# Designing an antibody Fv against a pyridoxamine 5'-phosphate oxidase family protein

The target is a pyridoxamine 5'-phosphate oxidase family protein from a Gammaproteobacteria bacterium.

Target sequence: MNRSRNRRIRMTRDQLLSSPRLGILITQRSSGVMAGVPMGVPVWFQWDGGVLSCFASKTSAKIKRLQSDPRASLLVTNVVGEPEGWVAFDGRFEIHDEGGIQLAEQLSPLYWNLDDPAKRAELEGWKQVPHAFVRLTMRPERIREGR

Starting Fv: VH: DVQLQESGPSLVKPSQTLSLTCSVTGDSIPRFPWSWIRKFPGNRLEYMGYVFYEELNNYNPSLKSRISITRDTSKNQYYLDLNSVTTEDTATYYCANTYNGYWGQGTLVTVSA VL: DIVLTQSPATLSVTPGNSVSLSCRASQSVLNYLHWYQQKSHESPRLLIKANSERLSGIPSRFSGSGSGTDFTLSINSVETEDFGMYFCQQPLKTPFTFGGGTKLEIK

Computed backbone of the complex, before any changes:
């Protein structure tokens, strides 16, 4: 009765993260008209060995925001129709000049169908400019999970 | 398959702008970084820069105040503008994708009065 | 800038003998090193990318080895068509840079 419904309406952190998901990277805006209003953007991520990792182009707005304020949260949630669950990782991202393209190559088959020629060509283009990518890492200061 | 060909003047006067065009032809031209490289007398090669995505374009810092690399995707053409040339800019200029080994045949540009 | 130092500047060899060309980087380029051949009046020809990946159509007598800062192009049993200039190039950090070249010539 109610117990079988409860079992189906919840997802543990391990269940939620057992498949690739978009994370919503939430960063601070320190200047401009919207200063003080958080900015959320979707990212690919890896959670492994207590480290949250992302990659981005070195010149992207999210990198500029993190250079100004390294504090961030990454939110991961179920999609509509799945058992409910979410996790948020709060902390500070470090920006590394190395490892970005390697993470992009590692994550791309998880987030894209690389049999699609357009996706394959996009990845092959990224691999030609490895210096353009940075690796972001966080050891969370707080992990929040909701129901 | 992809082919590249440079075109432009072979003689430019000092202080003028050197302008070259790279024409890219082929069945399916990939969105790759397209670059300009020059070879000086004495076999020294210099990577001048590339155009890719607008936010990812890159120029050699030694040329940054003088160089512009642009594109016209409707024509599959890539352009080099090098301002304020001197005789030290005399070189053979190539358009290329160096990662995959696509090179034009090169064009010799002489800078002299 | 990452400086690539090639040695020797000139290498004289009798066809049939084997040679090794050196490229040393001023800082690590990981495995990001390309080898080019350029003959007189021709465009550069990519032989090896990413340290050891030989391009399609390149004879198996060409091979690349090394990592980090020290790289070697080996040519087993040099043939007459192999004479010319050889350049290494790093595509890891901007500005991308080329080595000064090694001239391979007939002894």
């Amino acid at each position: 009765m109610n117990r079988s419904r409860n079992r189906r309406i919840r997802m543990t952190r391990d269940q939620l993260l057992s498949s690739p998901r978009l994370g919503i990277l939430i960063t601070q805006r320190s200047s401009g008209v919207m200063a003080g209003v958080p900015m959320g953007v979707p990212v690919w991520f890896q959670w492994d060995g207590g480290v949250l990792s992302c990659f981005a182009s070195k010149t992207s707005a999210k990198i500029k925001r993190l250079q100004s304020d390294p504090r961030a949260s990454l939110l991961v949630t179920n999609v509509v129709g799945e058992p409910e669950g979410w996790v948020a990782f709060d902390g500070r991202f470090e920006i590394h000049d190395e490892g970005g393209i390697q993470l992009a190559e590692q994550l791309s088959p998880l987030y894209w169908n690389l049999d699609d020629p357009a996706k394959r060509a996009e990845l092959e283009g990224w691999k030609q400019v490895p210096h353009a990518f940075v690796r972001l890492t966080m050891r969370p200061e707080r992990i929040r999970e909701g129901r | 398959d992809v082919q590249l060909q440079e075109s432009g003047p072979s003689l430019v006067k000092p202080s003028q702008t050197l302008s070259l065009t790279c024409s890219v032809t082929g069945d399916s031209i990939p969105r790759f970084p397209w670059s300009w490289i020059r070879k000086f007398p004495g076999n020294r090669l210099e990577y001048m820069g590339y155009v890719f995505y607008e936010e990812l374009n890159n120029y050699n810092p030694s040329l940054k105040s003088r160089i512009s690399i642009t594109r016209d995707t409707s024509k599959n053409q890539y352009y080099l503008d090098l301002n304020s040339v001197t005789t030290e800019d005399t070189a053979t200029y190539y358009c290329a994708n160096t990662y995959n080994g696509y090179w034009g045949q090169g064009t010799l540009v002489t800078v002299s009065a | 800038d990452i400086v690539l130092t090639q040695s020797p500047a000139t290498l004289s060899v009798t066809p049939g003998n084997s040679v090794s060309l050196s490229c040393r980087a001023s800082q690590s380029v990981l495995n990001y090193l390309h080898w080019y051949q350029q003959k007189s009046h021709e465009s550069p020809r990519l032989l090896i990318k990413a340290n050891s990946e030989r391009l399609s159509g390149i004879p198996s007598r060409f091979s690349g080895s090394g990592s980090g800062t020290d790289f070697t192009l080996s040519i087993n049993s040099v043939e007459t068509e192999d004479f010319g200039m050889y350049f290494c190039q790093q595509p890891l950090k901007t500005p991308f840079t080329f080595g000064g070249g090694t001239k391979l010539e007939i002894k």

All structures and outcomes here are computed rather than measured, so real binding may differ.

Design 1. The substitutions are H:L56→R/L:Y32→F (H: and L: mark the binder's heavy and light chains, target residues have no prefix, and each chain is numbered sequentially). H:L56 in CDR-H2 grazes S57, T59 and A132, while L:Y32 in CDR-L1 rests against P130. The model suggests that affinity falls far below that of the starting Fv, which remains the baseline. No reliable pose emerges, so contacts cannot tell us whether the added charge or the missing hydroxyl is responsible.

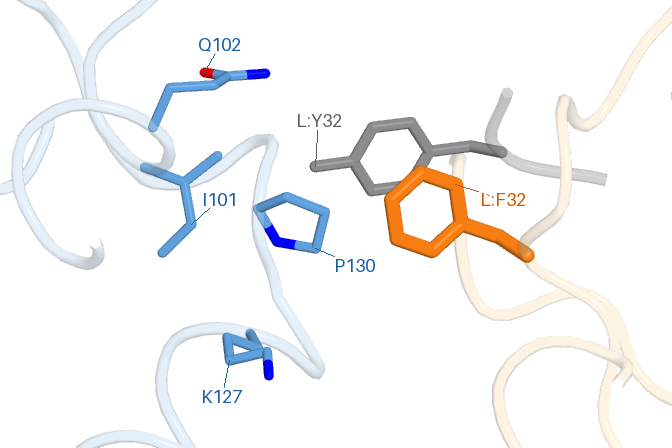
L:Y32→F near I101, Q102, K127 and P130, with the old side chain gray, the new one orange and target residues blue. The close-ups each come from a single predicted structure, whose polar contacts are dashed; the text counts only contacts that most of the models share.

Design 2. In H:P30→A/H:E55→D, the CDR-H1 proline has no lasting target contact, and the CDR-H2 glutamate makes a backbone hydrogen bond to T59. This binder is predicted to underperform the baseline and is set aside. H:A30 stays out of contact, and H:D55 only brushes T59. The lost bond may matter, as may the loss of proline's stiffness.

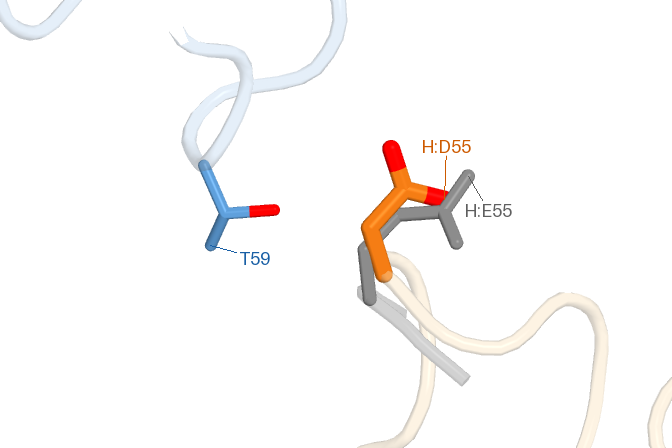
H:E55→D beside target T59.

Design 3. H:Y53→T/L:P91→I replaces a CDR-H2 tyrosine hydrogen-bonded to E122 and a CDR-L3 proline skimming Q128 and P130. Bearing these substitutions, the binder is expected to bind about as strongly as before, and the baseline stands. H:T53 loses touch with the target, and L:I91 just reaches P130. The H:Y50 bond to H131 and the L:L92 contact with P130 disappear, but H:F52 now meets W126, which may compensate.

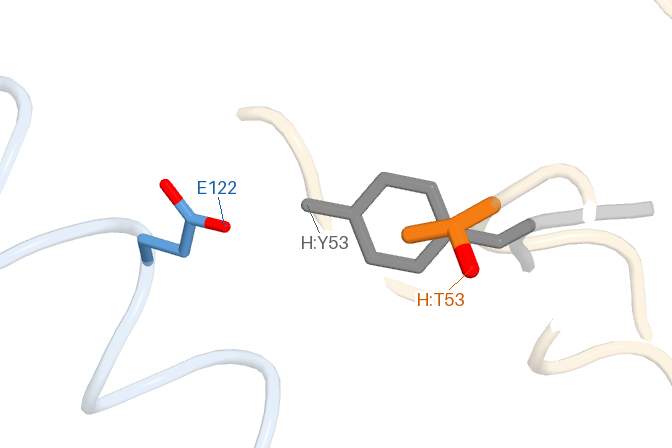
H:Y53→T beside target E122.

Design 4. L:Y32→R/L:K93→E changes the tyrosine lying against P130 and a CDR-L3 lysine in faint contact with E98. Predicted binding goes down, so neither is kept. L:R32 still meets P130, but L:L92 no longer does, and L:E93 has no stable contact. A glutamate near the acidic E98 may be repelled, and a new salt bridge from H:R31 to E122 apparently cannot offset the losses.

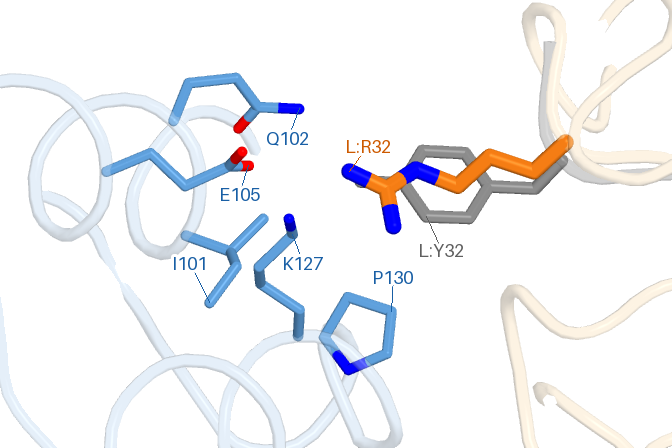
L:Y32→R with target I101, Q102, E105, K127 and P130.

Design 5. Both halves of H:F52→S/H:L56→Y lie in CDR-H2, where the phenylalanine covers G125 and V129 and the leucine borders S57, T59 and A132. For this variant, computed affinity drops sharply relative to the baseline, which is retained. The model cannot place the binder with confidence. Serine plausibly leaves a nonpolar patch uncovered, though Design 1 also replaced H:L56, so that position may be sensitive too.

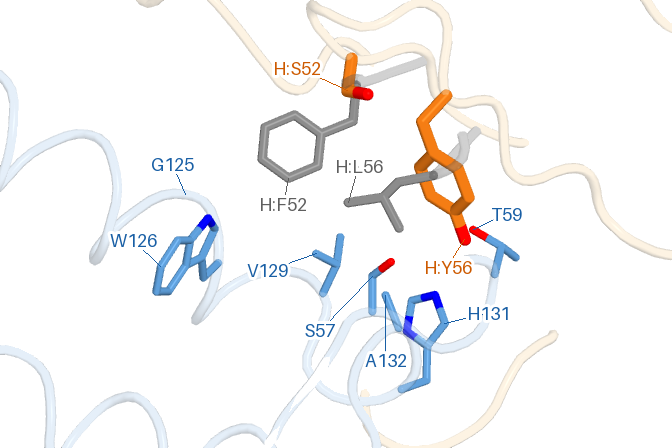
H:F52→S/H:L56→Y overlaid on the baseline pose, with target S57, T59, G125, W126, V129, H131 and A132.

Design 6. L:L92→K/L:T94→S alters CDR-L3 residues that sit against P130 and H131, respectively. The model suggests that affinity stays roughly where it was, and the baseline is unchanged. L:K92 lightly touches E98 and H131, while L:S94, lacking threonine's methyl group, loses contact. A new backbone hydrogen bond from L:P91 to H131 may balance the lost packing.

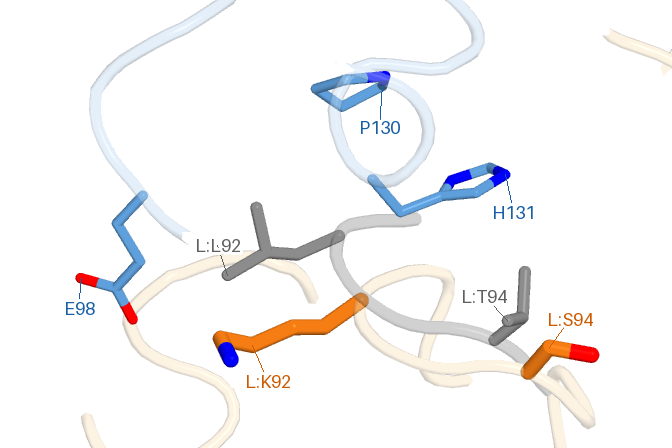
L:L92→K/L:T94→S with target E98, P130 and H131.

Design 7. H:R31→N/H:F52→Y changes a CDR-H1 arginine that grazes G125 and the ring covering G125 and V129. The binder bearing both is predicted to outperform the baseline and takes its place. H:N31 makes no lasting contact. H:Y52 keeps the ring's packing and adds a hydrogen bond to the W126 backbone, while H:Y53 settles against E122. The added hydroxyl is a likely contributor, since it supplies a polar bond without giving up nonpolar coverage, but neither substitution is tested alone.

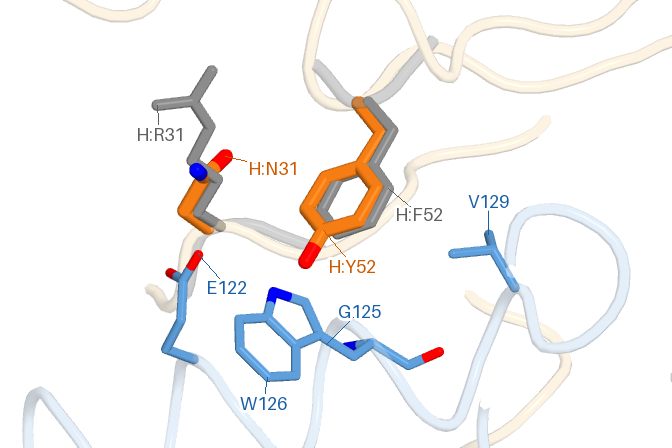
H:R31→N/H:F52→Y with target E122, G125, W126 and V129.

Design 8. In H:F32→V/H:Y53→R, the CDR-H1 phenylalanine spans E124, G125 and Q128 on a target helix, and the tyrosine both leans on and hydrogen-bonds to E122. With these substitutions, the binder is expected to bind less strongly, and they are dropped. H:V32 reaches only Q128, and H:Y52 loses its bond to W126. Salt bridges form from H:R53 to E122 and from L:K93 to E98, and L:Y32 hydrogen-bonds to E105. Charged pairs exposed to water often contribute little, which may be why they fail to replace aromatic packing.

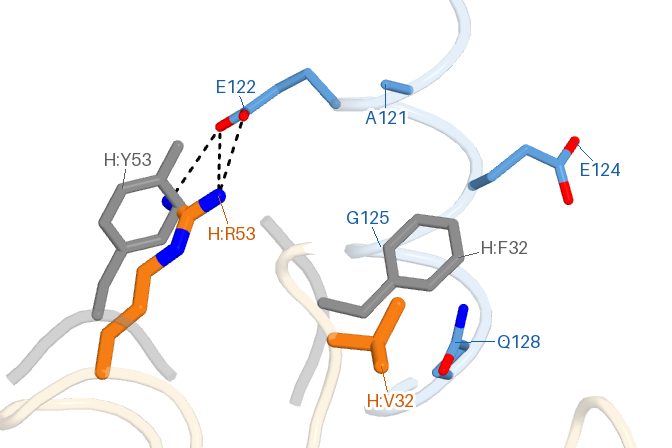
H:F32→V/H:Y53→R with target A121, E122, E124, G125 and Q128.

Design 9. H:Y99→I/L:F96→D replaces a CDR-H3 ring lying along K127 and Q128 and a CDR-L3 ring against H131. Modelled binding falls steeply, and the baseline stays. There is no trustworthy pose to inspect. Losing either ring could be costly, as could burying aspartate's charge.

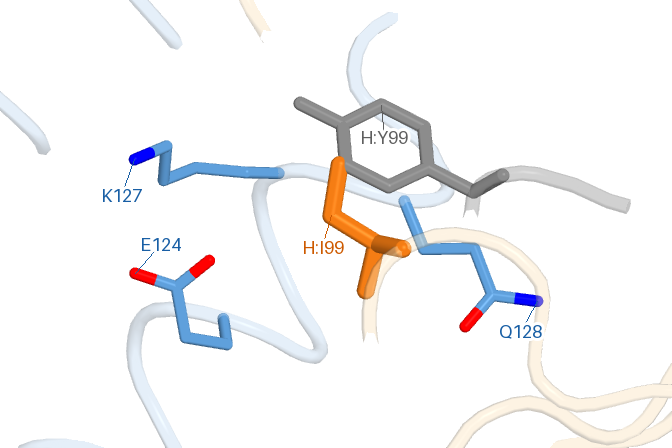
H:Y99→I with target E124, K127 and Q128.

Design 10. H:Y99→Q/L:T94→L changes the same tyrosine over K127 and Q128, along with the threonine against H131. This variant's predicted affinity is far below the baseline's, so it is discarded. H:Q99 holds Q128 but not K127, and L:L94 merely brushes H131. Packing also disappears between H:Y53 and E122 and between L:Y32 and P130. Together with Design 9, this suggests that H:99 needs a broad ring, although both designs also disturb a partner of H131.

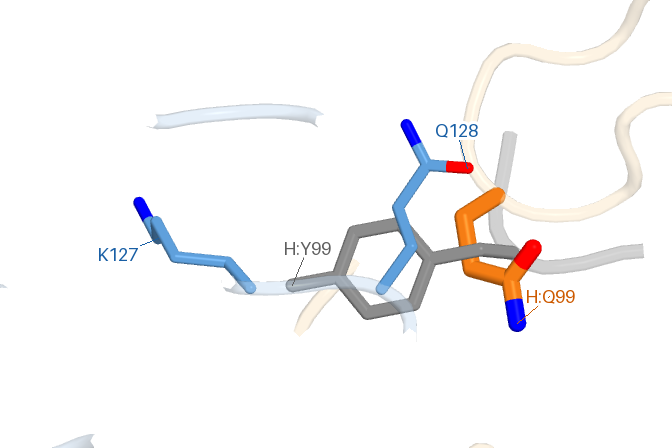
H:Y99→Q with target K127 and Q128.

Design 11. L:L92→K/L:K93→S replaces the leucine against P130 and a lysine that, in the current baseline, skims H131. The model suggests that affinity rises, making this the new baseline. L:K92 forms a salt bridge with E98, and L:S93 still skims H131. The same lysine formed no such bridge in Design 6, so any benefit seems to depend on its neighbors, perhaps on keeping L:T94 or removing the adjacent positive charge.

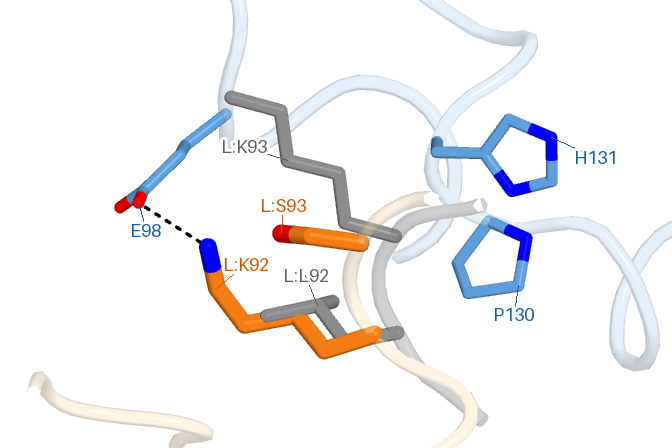
L:L92→K/L:K93→S with target E98, P130 and H131.

Design 12. In H:P33→D/L:L30→Y, the CDR-H1 proline nestles against Q128 and V129, while the CDR-L1 leucine has no regular contact. This binder is predicted to underperform the baseline by a wide margin and is not kept. Its placement is uncertain, but exchanging a rigid, nonpolar residue for a charge beside V129 is a plausible cause.

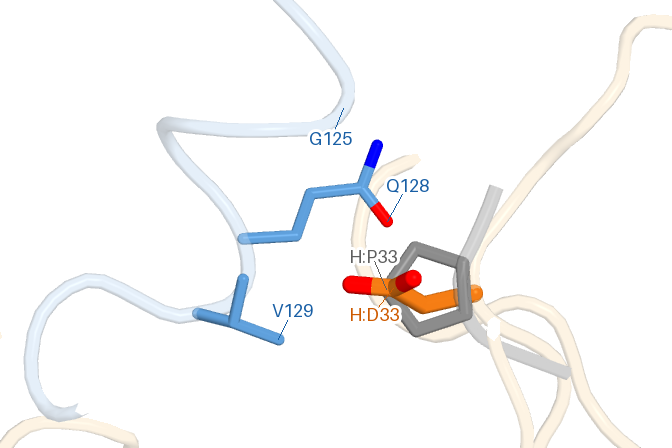
H:P33→D overlaid on the baseline pose, with target G125, Q128 and V129.

Design 13. H:Y52→R/H:N97→R changes the tyrosine that covers G125 and V129 and bonds to W126, plus a CDR-H3 asparagine hydrogen-bonded to Q128. Bearing both arginines, the binder is expected to bind far less strongly, leaving the baseline in place. No dependable pose results. Long, charged side chains may fit poorly where a flat ring and a short amide sat.

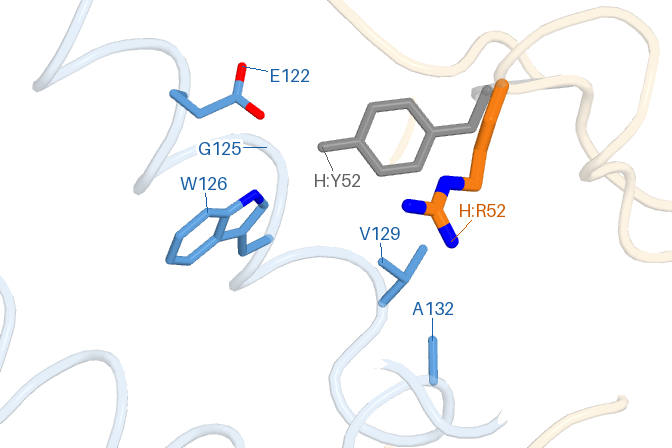
H:Y52→R overlaid on the baseline pose, with target E122, G125, W126, V129 and A132.

Design 14. H:E55→D/L:P91→Y replaces the glutamate with a backbone hydrogen bond to T59 and the proline grazing P130. Predicted binding goes up, and both substitutions are kept. H:D55 retains the backbone bond and gains a further hydrogen bond to T59. L:Y91 lies against P130, although H:Y50 stops packing against H131. Aromatic rings pair well with proline, which may explain why tyrosine makes fuller contact than isoleucine did in Design 3. H:D55 hardly reached T59 in Design 2, so its role appears to depend on context, and neither substitution can take sole credit.

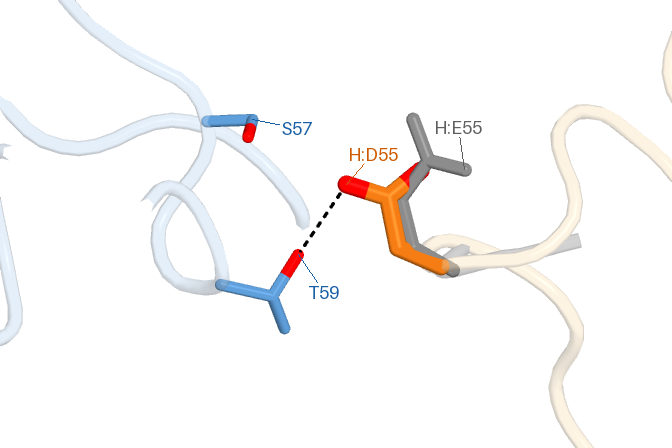
H:E55→D with target S57 and T59.

Design 14 is the overall best, with a confidently modelled interface and predicted binding far better than at the start. It carries H:R31→N/H:F52→Y/H:E55→D/L:P91→Y/L:L92→K/L:K93→S.

Final Fv: VH: DVQLQESGPSLVKPSQTLSLTCSVTGDSIPNFPWSWIRKFPGNRLEYMGYVYYEDLNNYNPSLKSRISITRDTSKNQYYLDLNSVTTEDTATYYCANTYNGYWGQGTLVTVSA VL: DIVLTQSPATLSVTPGNSVSLSCRASQSVLNYLHWYQQKSHESPRLLIKANSERLSGIPSRFSGSGSGTDFTLSINSVETEDFGMYFCQQYKSTPFTFGGGTKLEIK

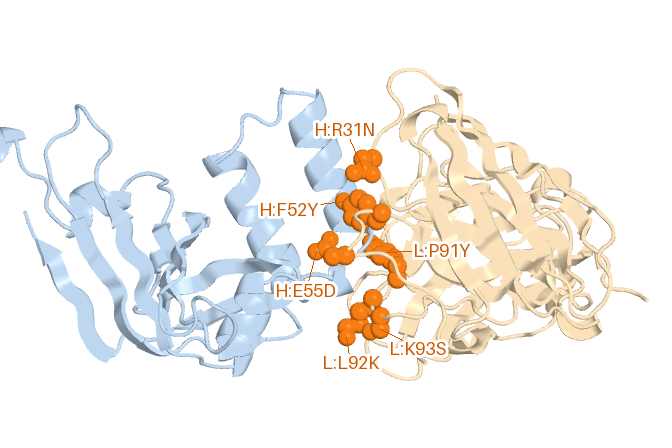
The final complex, with the target pale blue, the binder pale orange and side chains that differ from the start as orange spheres.

The predictions favor a binder that covers the target from A121 to H131 largely with rings. On the heavy chain, H:F32, H:Y53 and H:Y99 line the helix, H:P33 and H:Y50 meet V129, and H:Y52 combines packing with a bond to the W126 backbone. On the light chain, L:Y32 and L:Y91 lie against P130, while L:T94 and L:F96 hold H131.

Among polar residues, the predictions favor a short amide at H:97 for Q128, aspartate at H:55 for T59 in the final context, and lysine at L:92, with serine beside it, for E98. They argue against shrinking the rings at H:32, H:52 or H:99, placing charges at H:33, H:52, H:97 or L:96, enlarging H:L56, or putting an acid at L:93. Because every substitution was tested in a pair, these preferences for individual positions remain inferences.